Editing a nanobody against TonB

The target is protein TonB from Pseudomonadaceae.

Target sequence: MASRQYLPIAKQPPSYPQRALDMGLQGECTVSYTVDRQGRVESPTVVGDCHPLFIRPSLAAAKTFRYQPRIVDGRAVAVPDVRNTFHYRIE

Starting nanobody, numbered sequentially along the chain: QLQLVESGGGLVQAGGSMRLSCAASGSISDYVMGWHRQAPGKQRELVAAIYQEATYYDDSVKGRFTISRDNTKNTVYLQMNSLKVEDTAVYYCARATDEDFTPFYWGQGTQVTVSS

Structure prediction before any mutation:
């Protein structure tokens, strides 16, 4: 119920690193963060399986995300441990 | 100047276990730390890397090797289980930034030899 009040407003894809393209490298990278009371990404960190070349572009993309604030009892609250998995596929 | 010193290599029977350590002379907490290996006649290849709470493993070692670190001791570890003859190589510790994953500092390497 409450988790649906912090739906994403804006999510932009990460830049595909040129070195990864040159190598034909694909993969995934999960970033964990807090959505603050203003719906902004706070303290993003990479978690789980993530090739080093995807670390910086995934963090940069996550930092641009915006969410609707979560409202509990009429007040905006932070939402910890929100995750997004970026998929790097060469089409 | 940062120095990286590997230890723990040696001879081990196939199926055995071995733990490598890499002591750094400076901080590792904000950097990508990695283990690479070079087998005879092959190019050096990334085996495992760690940054923040993320890890990466080459498919050939996934499930058998575990990278970890202790930021307070500036030390990175590679726990190697279920070792195979194909794991025989010189293992190198490296430090890189997350920007382009280009290792700037390398250790001297430690030989791991797995006998059948």
């Amino acid at each position: 119920m409450a988790s649906r009040q912090y739906l994403p407003i804006a999510k932009q894809p990460p830049s595909y690193p040129q070195r990864a393209l040159d190598m034909g490298l694909q993969g995934e990278c999960t970033v964990s963060y807090t959505v603050d009371r203003q719906g902004r990404v706070e303290s993003p960190t990479v978690v789980g399986d993530c090739h080093p070349l995807f670390i910086r572009p995934s963090l940069a993309a996550a930092k641009t995300f915006r969410y609707q604030p979560r409202i509990v009892d009429g007040r905006a609250v932070a939402v910890p441990d929100v995750r997004n998995t970026f998929h790097y596929r060469i089409e | 100047q940062l120095q990286l010193v590997e230890s723990g290599g040696g001879l081990v029977q196939a199926g055995g276990s071995m733990r490598l350590s890499c002591a750094a002379s400076g901080s590792i907490s904000d950097y990508v730390m990695g283990w690479h290996r070079q087998a005879p006649g092959k190019q050096r290849e990334l085996v495992a890397a760690i940054y923040q709470e993320a890890t990466y493993y080459d498919d050939s070692v996934k499930g058998r090797f575990t990278i970890s670190r202790d930021n307070t001791k500036n030390t990175v570890y590679l726990q190697m289980n279920s070792l195979k003859v194909e794991d025989t190589a010189v293992y190198y510790c490296a430090r890189a930034t997350d920007e382009d994953f280009t290792p700037f500092y390398w250790g001297q390497g430690t030989q791991v030899t797995v006998s059948s």

All structures and outcomes here are computed rather than measured, with each edit's effect inferred from a prediction of the interface.

1. Q: How does changing the binder's valine 32 to isoleucine, in CDR1, look for binding? A: Unremarkable, with predicted binding about the same. Val32 rests against target Pro52, and the slightly longer isoleucine also reaches target Ile55. The added hydrophobic contact brings no clear benefit, so the starting design remains the running best.

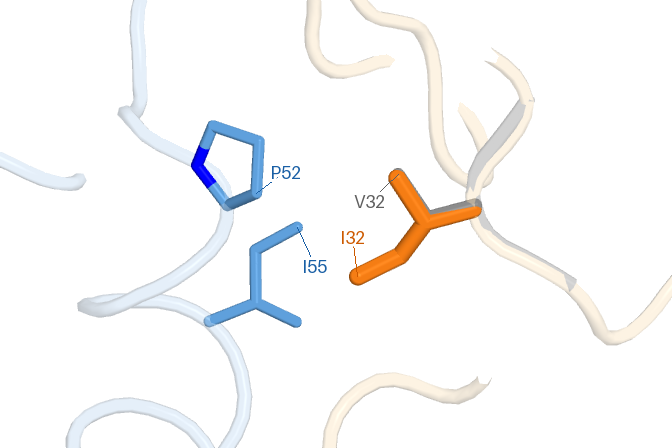
Valine 32 to isoleucine, with the old side chain in gray, the new one in orange, and target Pro52 and Ile55 in blue. Dashes in these pictures mark polar contacts in a single prediction; only those that persist from model to model count as bonds in the text.

2. Q: What does changing tyrosine 51 to methionine, in CDR2, do to binding? A: It greatly impairs predicted binding. Tyr51 lies against target Val46 and Ile55, whereas the mutant cannot be placed on the target with confidence. A flexible methionine may cover these hydrophobic residues less well than a broad, rigid ring.

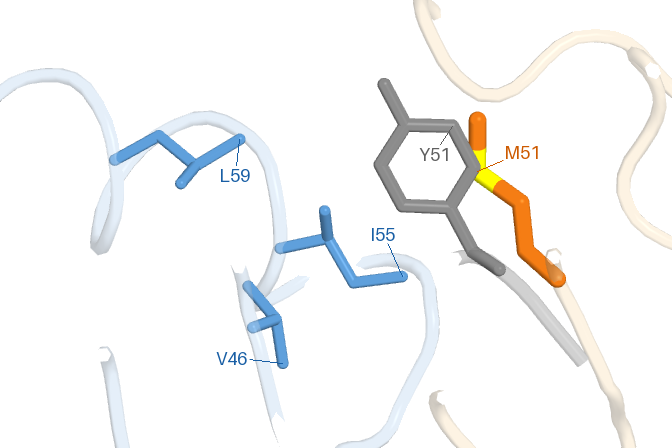
Tyrosine 51 to methionine, with target Val46, Ile55 and Leu59.

3. Q: If we change proline 103 to glutamate, in CDR3, do we lose affinity? A: No, predicted affinity rises greatly, and this mutant becomes the running best. Neither residue holds a steady contact with the target at this stage. Elsewhere, binder Glu53 gains a contact with target Thr45, and binder Thr102 trades its hydrogen bond to target Arg19 for packing against it. These shifts do not readily explain so large a gain. Removing proline may free the loop, or the negative charge may suit the target's arginines.

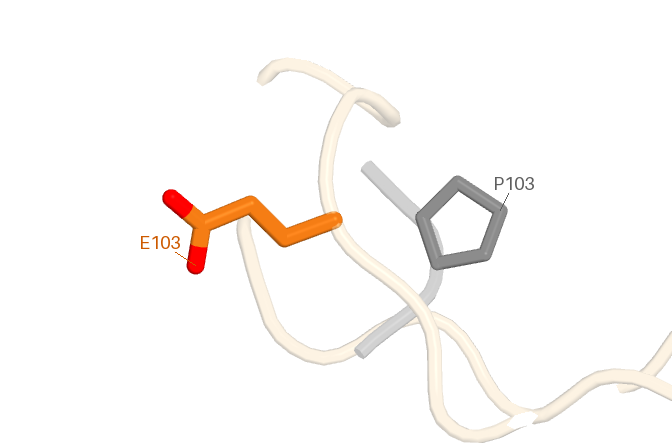
Proline 103 to glutamate, with no target residue close enough to be drawn.

4. Q: How does glutamate 99 to aspartate, in CDR3, look for binding? A: Neutral, with modelled binding essentially unchanged. Both side chains touch target Arg56 and form a salt bridge with it, so the shorter acid appears sufficient in this setting. The running best keeps Glu99.

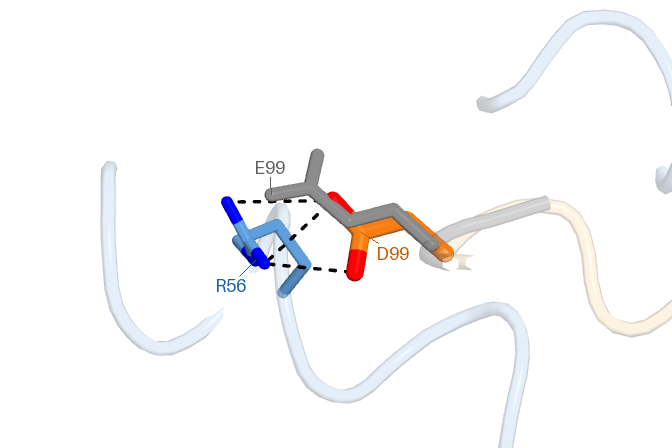
Glutamate 99 to aspartate, with target Arg56.

5. Q: What happens to binding when we change tyrosine 56 to glutamine, in CDR2? A: It is predicted to weaken sharply. Binder Tyr56 sits against target His51 and Pro52, and no reliable bound arrangement emerges for the mutant. Aromatic rings pack well against histidine and proline, and a polar amide probably cannot supply the same surface.

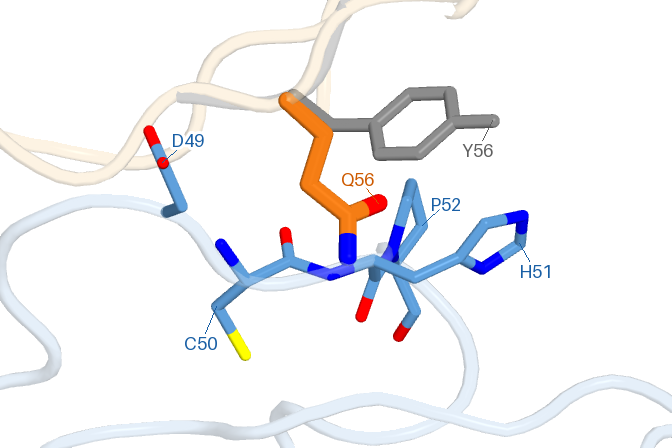
Tyrosine 56 to glutamine, laid onto the earlier design's pose, with target Asp49, Cys50, His51 and Pro52.

6. Q: If we change alanine 54 to threonine, in CDR2, do we lose affinity? A: Yes, predicted affinity falls steeply. Ala54 tucks against target Val46 and Val47 and shares a backbone hydrogen bond with Val46. The mutant's placement is uncertain, but a branched threonine may crowd a spot where the two backbones run close together.

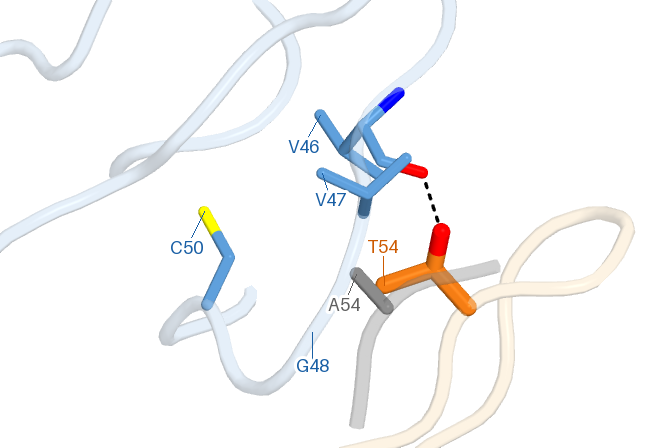
Alanine 54 to threonine, with target Val46, Val47, Gly48 and Cys50.

7. Q: How does valine 32 to phenylalanine look for binding? A: Very poor; computed binding deteriorates greatly. Valine meets target Pro52, while the phenylalanine mutant yields no dependable complex. Since isoleucine is tolerated in the starting design, a plausible reading is that the much larger ring exceeds the little room available.

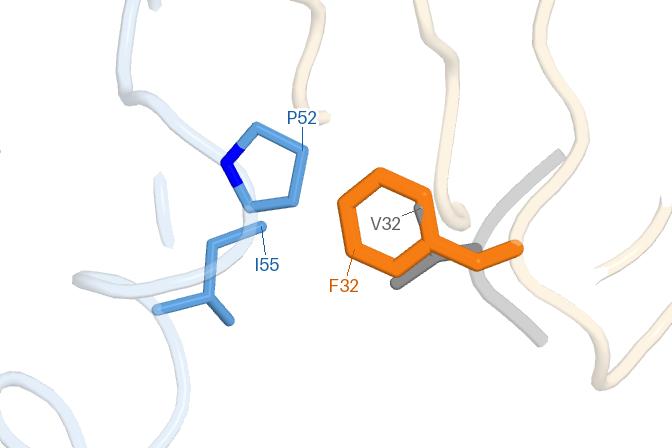
Valine 32 to phenylalanine, with target Pro52 and Ile55.

8. Q: What does tyrosine 51 to valine do to binding? A: It severely impairs modelled binding. The ring that spans target Val46 and Ile55 is gone, and the prediction no longer settles on a convincing fit. Valine is hydrophobic but probably too short to bridge them. Together with the methionine result, this suggests that hydrophobicity alone is not enough.

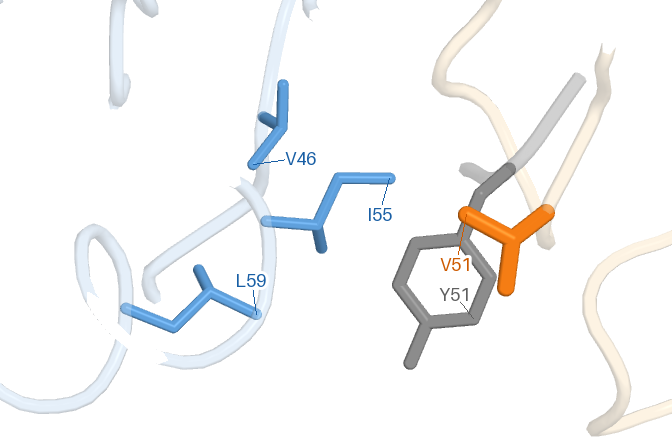
Tyrosine 51 to valine, with target Val46, Ile55 and Leu59.

9. Q: If we change glutamine 52 to glutamate, in CDR2, do we lose affinity? A: Yes, a large loss is predicted. Gln52 touches target Thr45 and Val46 and hydrogen bonds to the Val46 backbone, while the mutant's contacts cannot be assigned reliably. Glutamate has nearly the same shape but lacks the amide's hydrogen bond donor, which that backbone likely needs.

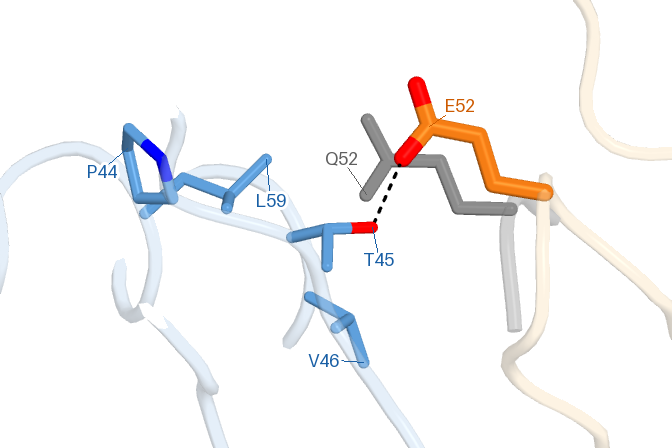
Glutamine 52 to glutamate, with target Pro44, Thr45, Val46 and Leu59.

10. Q: How does phenylalanine 104 to tryptophan, in CDR3, look for binding? A: Promising: predicted binding improves, and Trp104 joins Glu103 in the running best. Neither ring makes steady contact with the target, so the effect seems indirect, perhaps through the loop's shape. Binder Asp100 gains a salt bridge with target Arg56 and gives up its backbone hydrogen bond to target Arg19. Binder Phe101 now reaches target Ile55, while binder Glu53 loses touch with target Thr45.

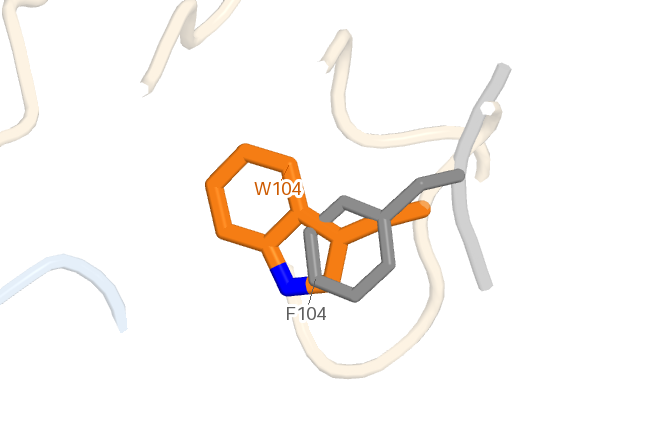
Phenylalanine 104 to tryptophan, with no target residue near enough to be drawn.

11. Q: What does valine 32 to isoleucine do to binding with Glu103 and Trp104 in place? A: It greatly impairs predicted binding. Isoleucine again adds target Ile55 to its contact with Pro52. Binder Tyr56 also picks up target Cys50, and binder Lys62 forms a salt bridge with target Asp49. However, binder Phe101 leaves Ile55, and binder Glu99 and Asp100 both lose their salt bridges to target Arg56. The extra bulk, harmless in the starting design, may now compete with CDR3 for space.

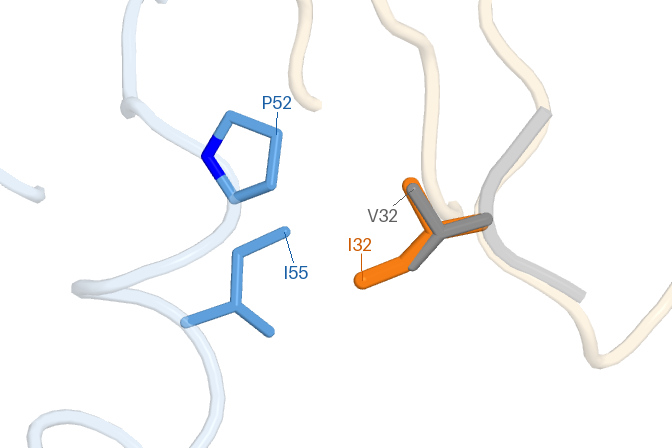
Valine 32 to isoleucine, with target Pro52 and Ile55.

12. Q: If we change tyrosine 51 to lysine, do we lose affinity? A: Yes, expected affinity drops sharply, and the mutant has no trustworthy position on the target. Lysine would bring a flexible, charged chain to target Val46 and Ile55, where tyrosine offers a flat face. Like methionine and valine, it lacks the ring that this patch seems to prefer.

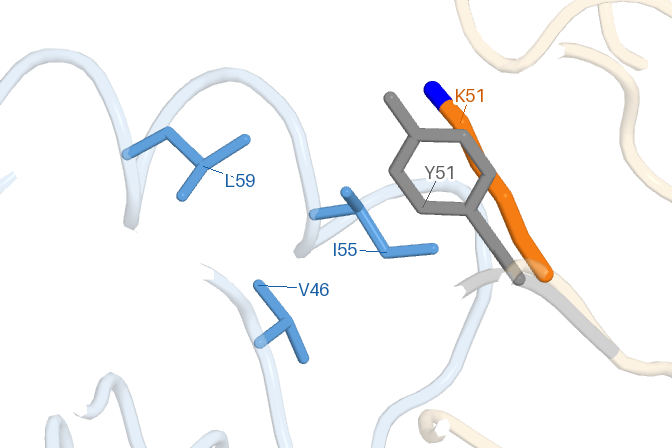
Tyrosine 51 to lysine, with target Val46, Ile55 and Leu59.

13. Q: How does glutamine 52 to glutamate look for binding now that Trp104 is present? A: Poor; modelled binding deteriorates, though less drastically than before. Glu52 hydrogen bonds to target Thr45, but loses glutamine's packing against Thr45 and Val46 and its bond to the Val46 backbone. The new bond apparently does not make up the difference.

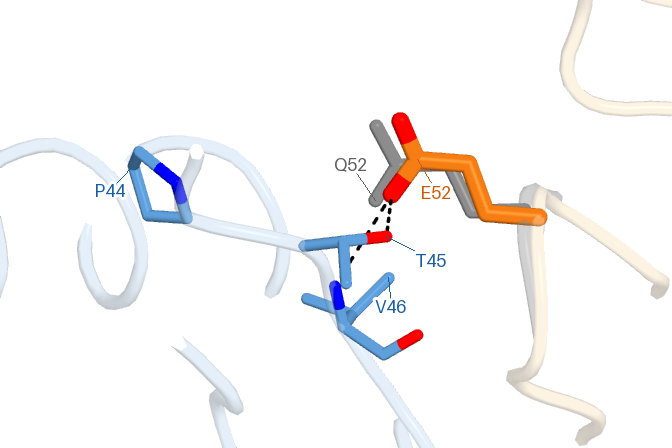
Glutamine 52 to glutamate, with target Pro44, Thr45 and Val46.

14. Q: What does alanine 54 to glycine do to binding? A: It leaves predicted binding about the same, and the running best keeps Ala54. Glycine gives up the packing against target Val46 and Val47 but makes a backbone hydrogen bond with Val46. Binder Gln52 stops packing against Val46, while binder Trp104 reaches target Pro52. Set beside the threonine result, this suggests that staying small matters more here than the methyl group does.

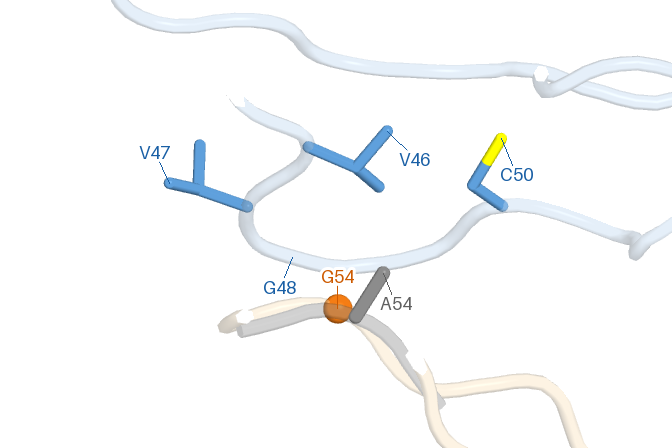
Alanine 54 to glycine, with target Val46, Val47, Gly48 and Cys50.

15. Q: If we change the binder's tyrosine 56 to arginine, do we lose affinity? A: Yes, computed affinity falls a long way. The ring against target His51 and Pro52 is removed, and it becomes unclear how the binder would sit. Arginine has a flat tip, but like glutamine it is flexible and polar, so it is probably a poor substitute for an aromatic ring here.

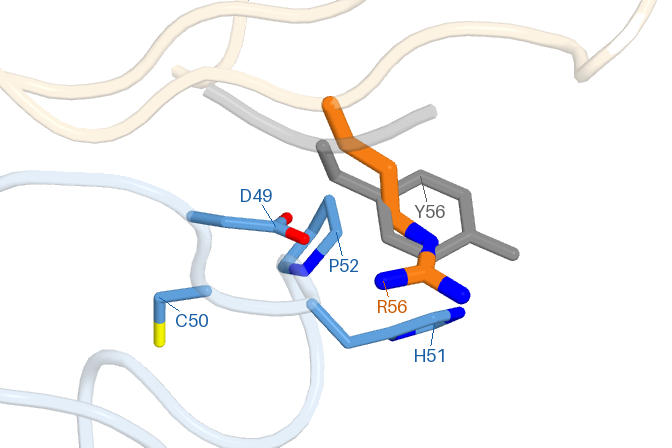
Binder tyrosine 56 to arginine, with target Asp49, Cys50, His51 and Pro52.

16. Q: How does glutamate 99 to aspartate look for binding alongside Trp104? A: Unfavorable; predicted binding weakens. Asp99 keeps both the packing and the salt bridge with target Arg56, but binder Asp100 loses its own bridge, and binder Leu46 and Ala49 come away from target Pro52. In exchange, the Asp100 backbone bonds to target Arg19 and binder Phe101 touches target Leu53. The shorter acid may hold on to Arg56 only by shifting the binder, which appears costly in this version of the loop.

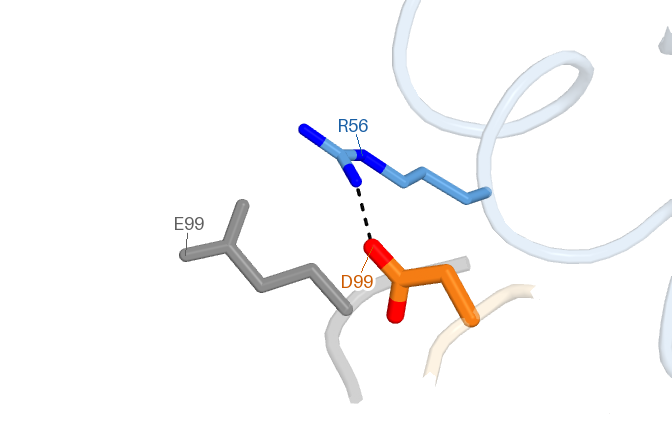
Glutamate 99 to aspartate, with target Arg56.

17. Q: What does phenylalanine 101 to tyrosine, in CDR3, do to binding? A: It strongly impairs modelled binding. Phe101 lies on target Pro52 and Ile55. Tyrosine keeps Pro52 but meets target Arg56 in place of Ile55, and binder Asp100 loses its salt bridge to that arginine. The added hydroxyl may be ill suited to the hydrophobic patch and so displace the ring.

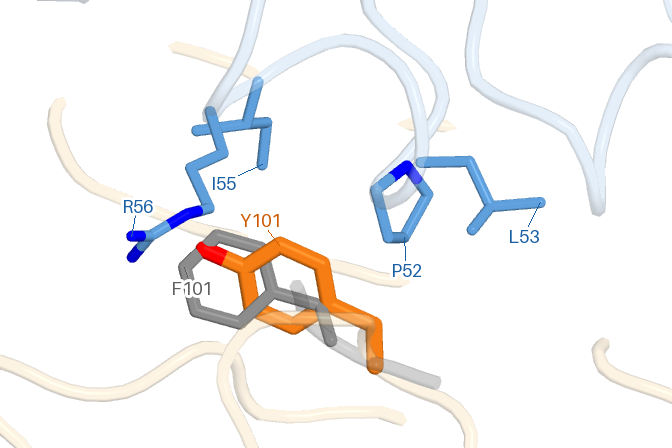
Phenylalanine 101 to tyrosine, with target Pro52, Leu53, Ile55 and Arg56.

The best design overall is mutant 10, which carries proline 103 to glutamate and phenylalanine 104 to tryptophan. It is predicted to bind far better than the starting design, and its interface is modelled with confidence.

Final sequence: QLQLVESGGGLVQAGGSMRLSCAASGSISDYVMGWHRQAPGKQRELVAAIYQEATYYDDSVKGRFTISRDNTKNTVYLQMNSLKVEDTAVYYCARATDEDFTEWYWGQGTQVTVSS

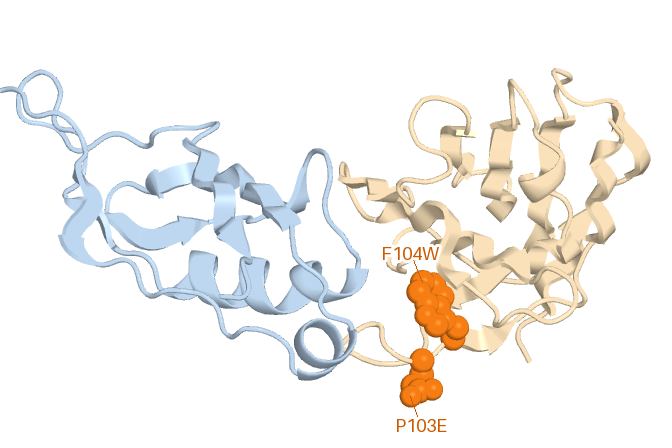
The whole final complex, with the target in pale blue, the binder in pale orange and the changed side chains, Glu103 and Trp104, as orange spheres.

What does TonB want from a binder? Along target residues 45 to 50, the predictions favor a CDR2 that lies close enough for binder Glu53 and Thr55 to pair backbone to backbone with the target. They favor a neutral amide at binder position 52 and a small residue, alanine or glycine, at 54. Glutamate at 52 and threonine at 54 are best avoided.

Around target Pro52 and Ile55, they favor snug hydrophobic packing from binder Tyr51, Tyr56 and Phe101, supported by Val32, Leu46 and Ala49. Every nonaromatic replacement tried at 51 or 56 greatly lowers predicted binding, as does a hydroxyl on the ring at 101. Extra bulk at 32 is neutral at best.

For the target's arginines, the predictions favor an acidic CDR3. In the final model, binder Glu99 and Asp100 both form salt bridges with target Arg56, and binder Glu103, which has no steady contact when first introduced, forms one with target Arg19. Tryptophan is favored at 104, probably for an indirect effect on the loop. With this CDR3 in place, even isoleucine at 32 and aspartate at 99, both tolerated earlier, are predicted to weaken binding.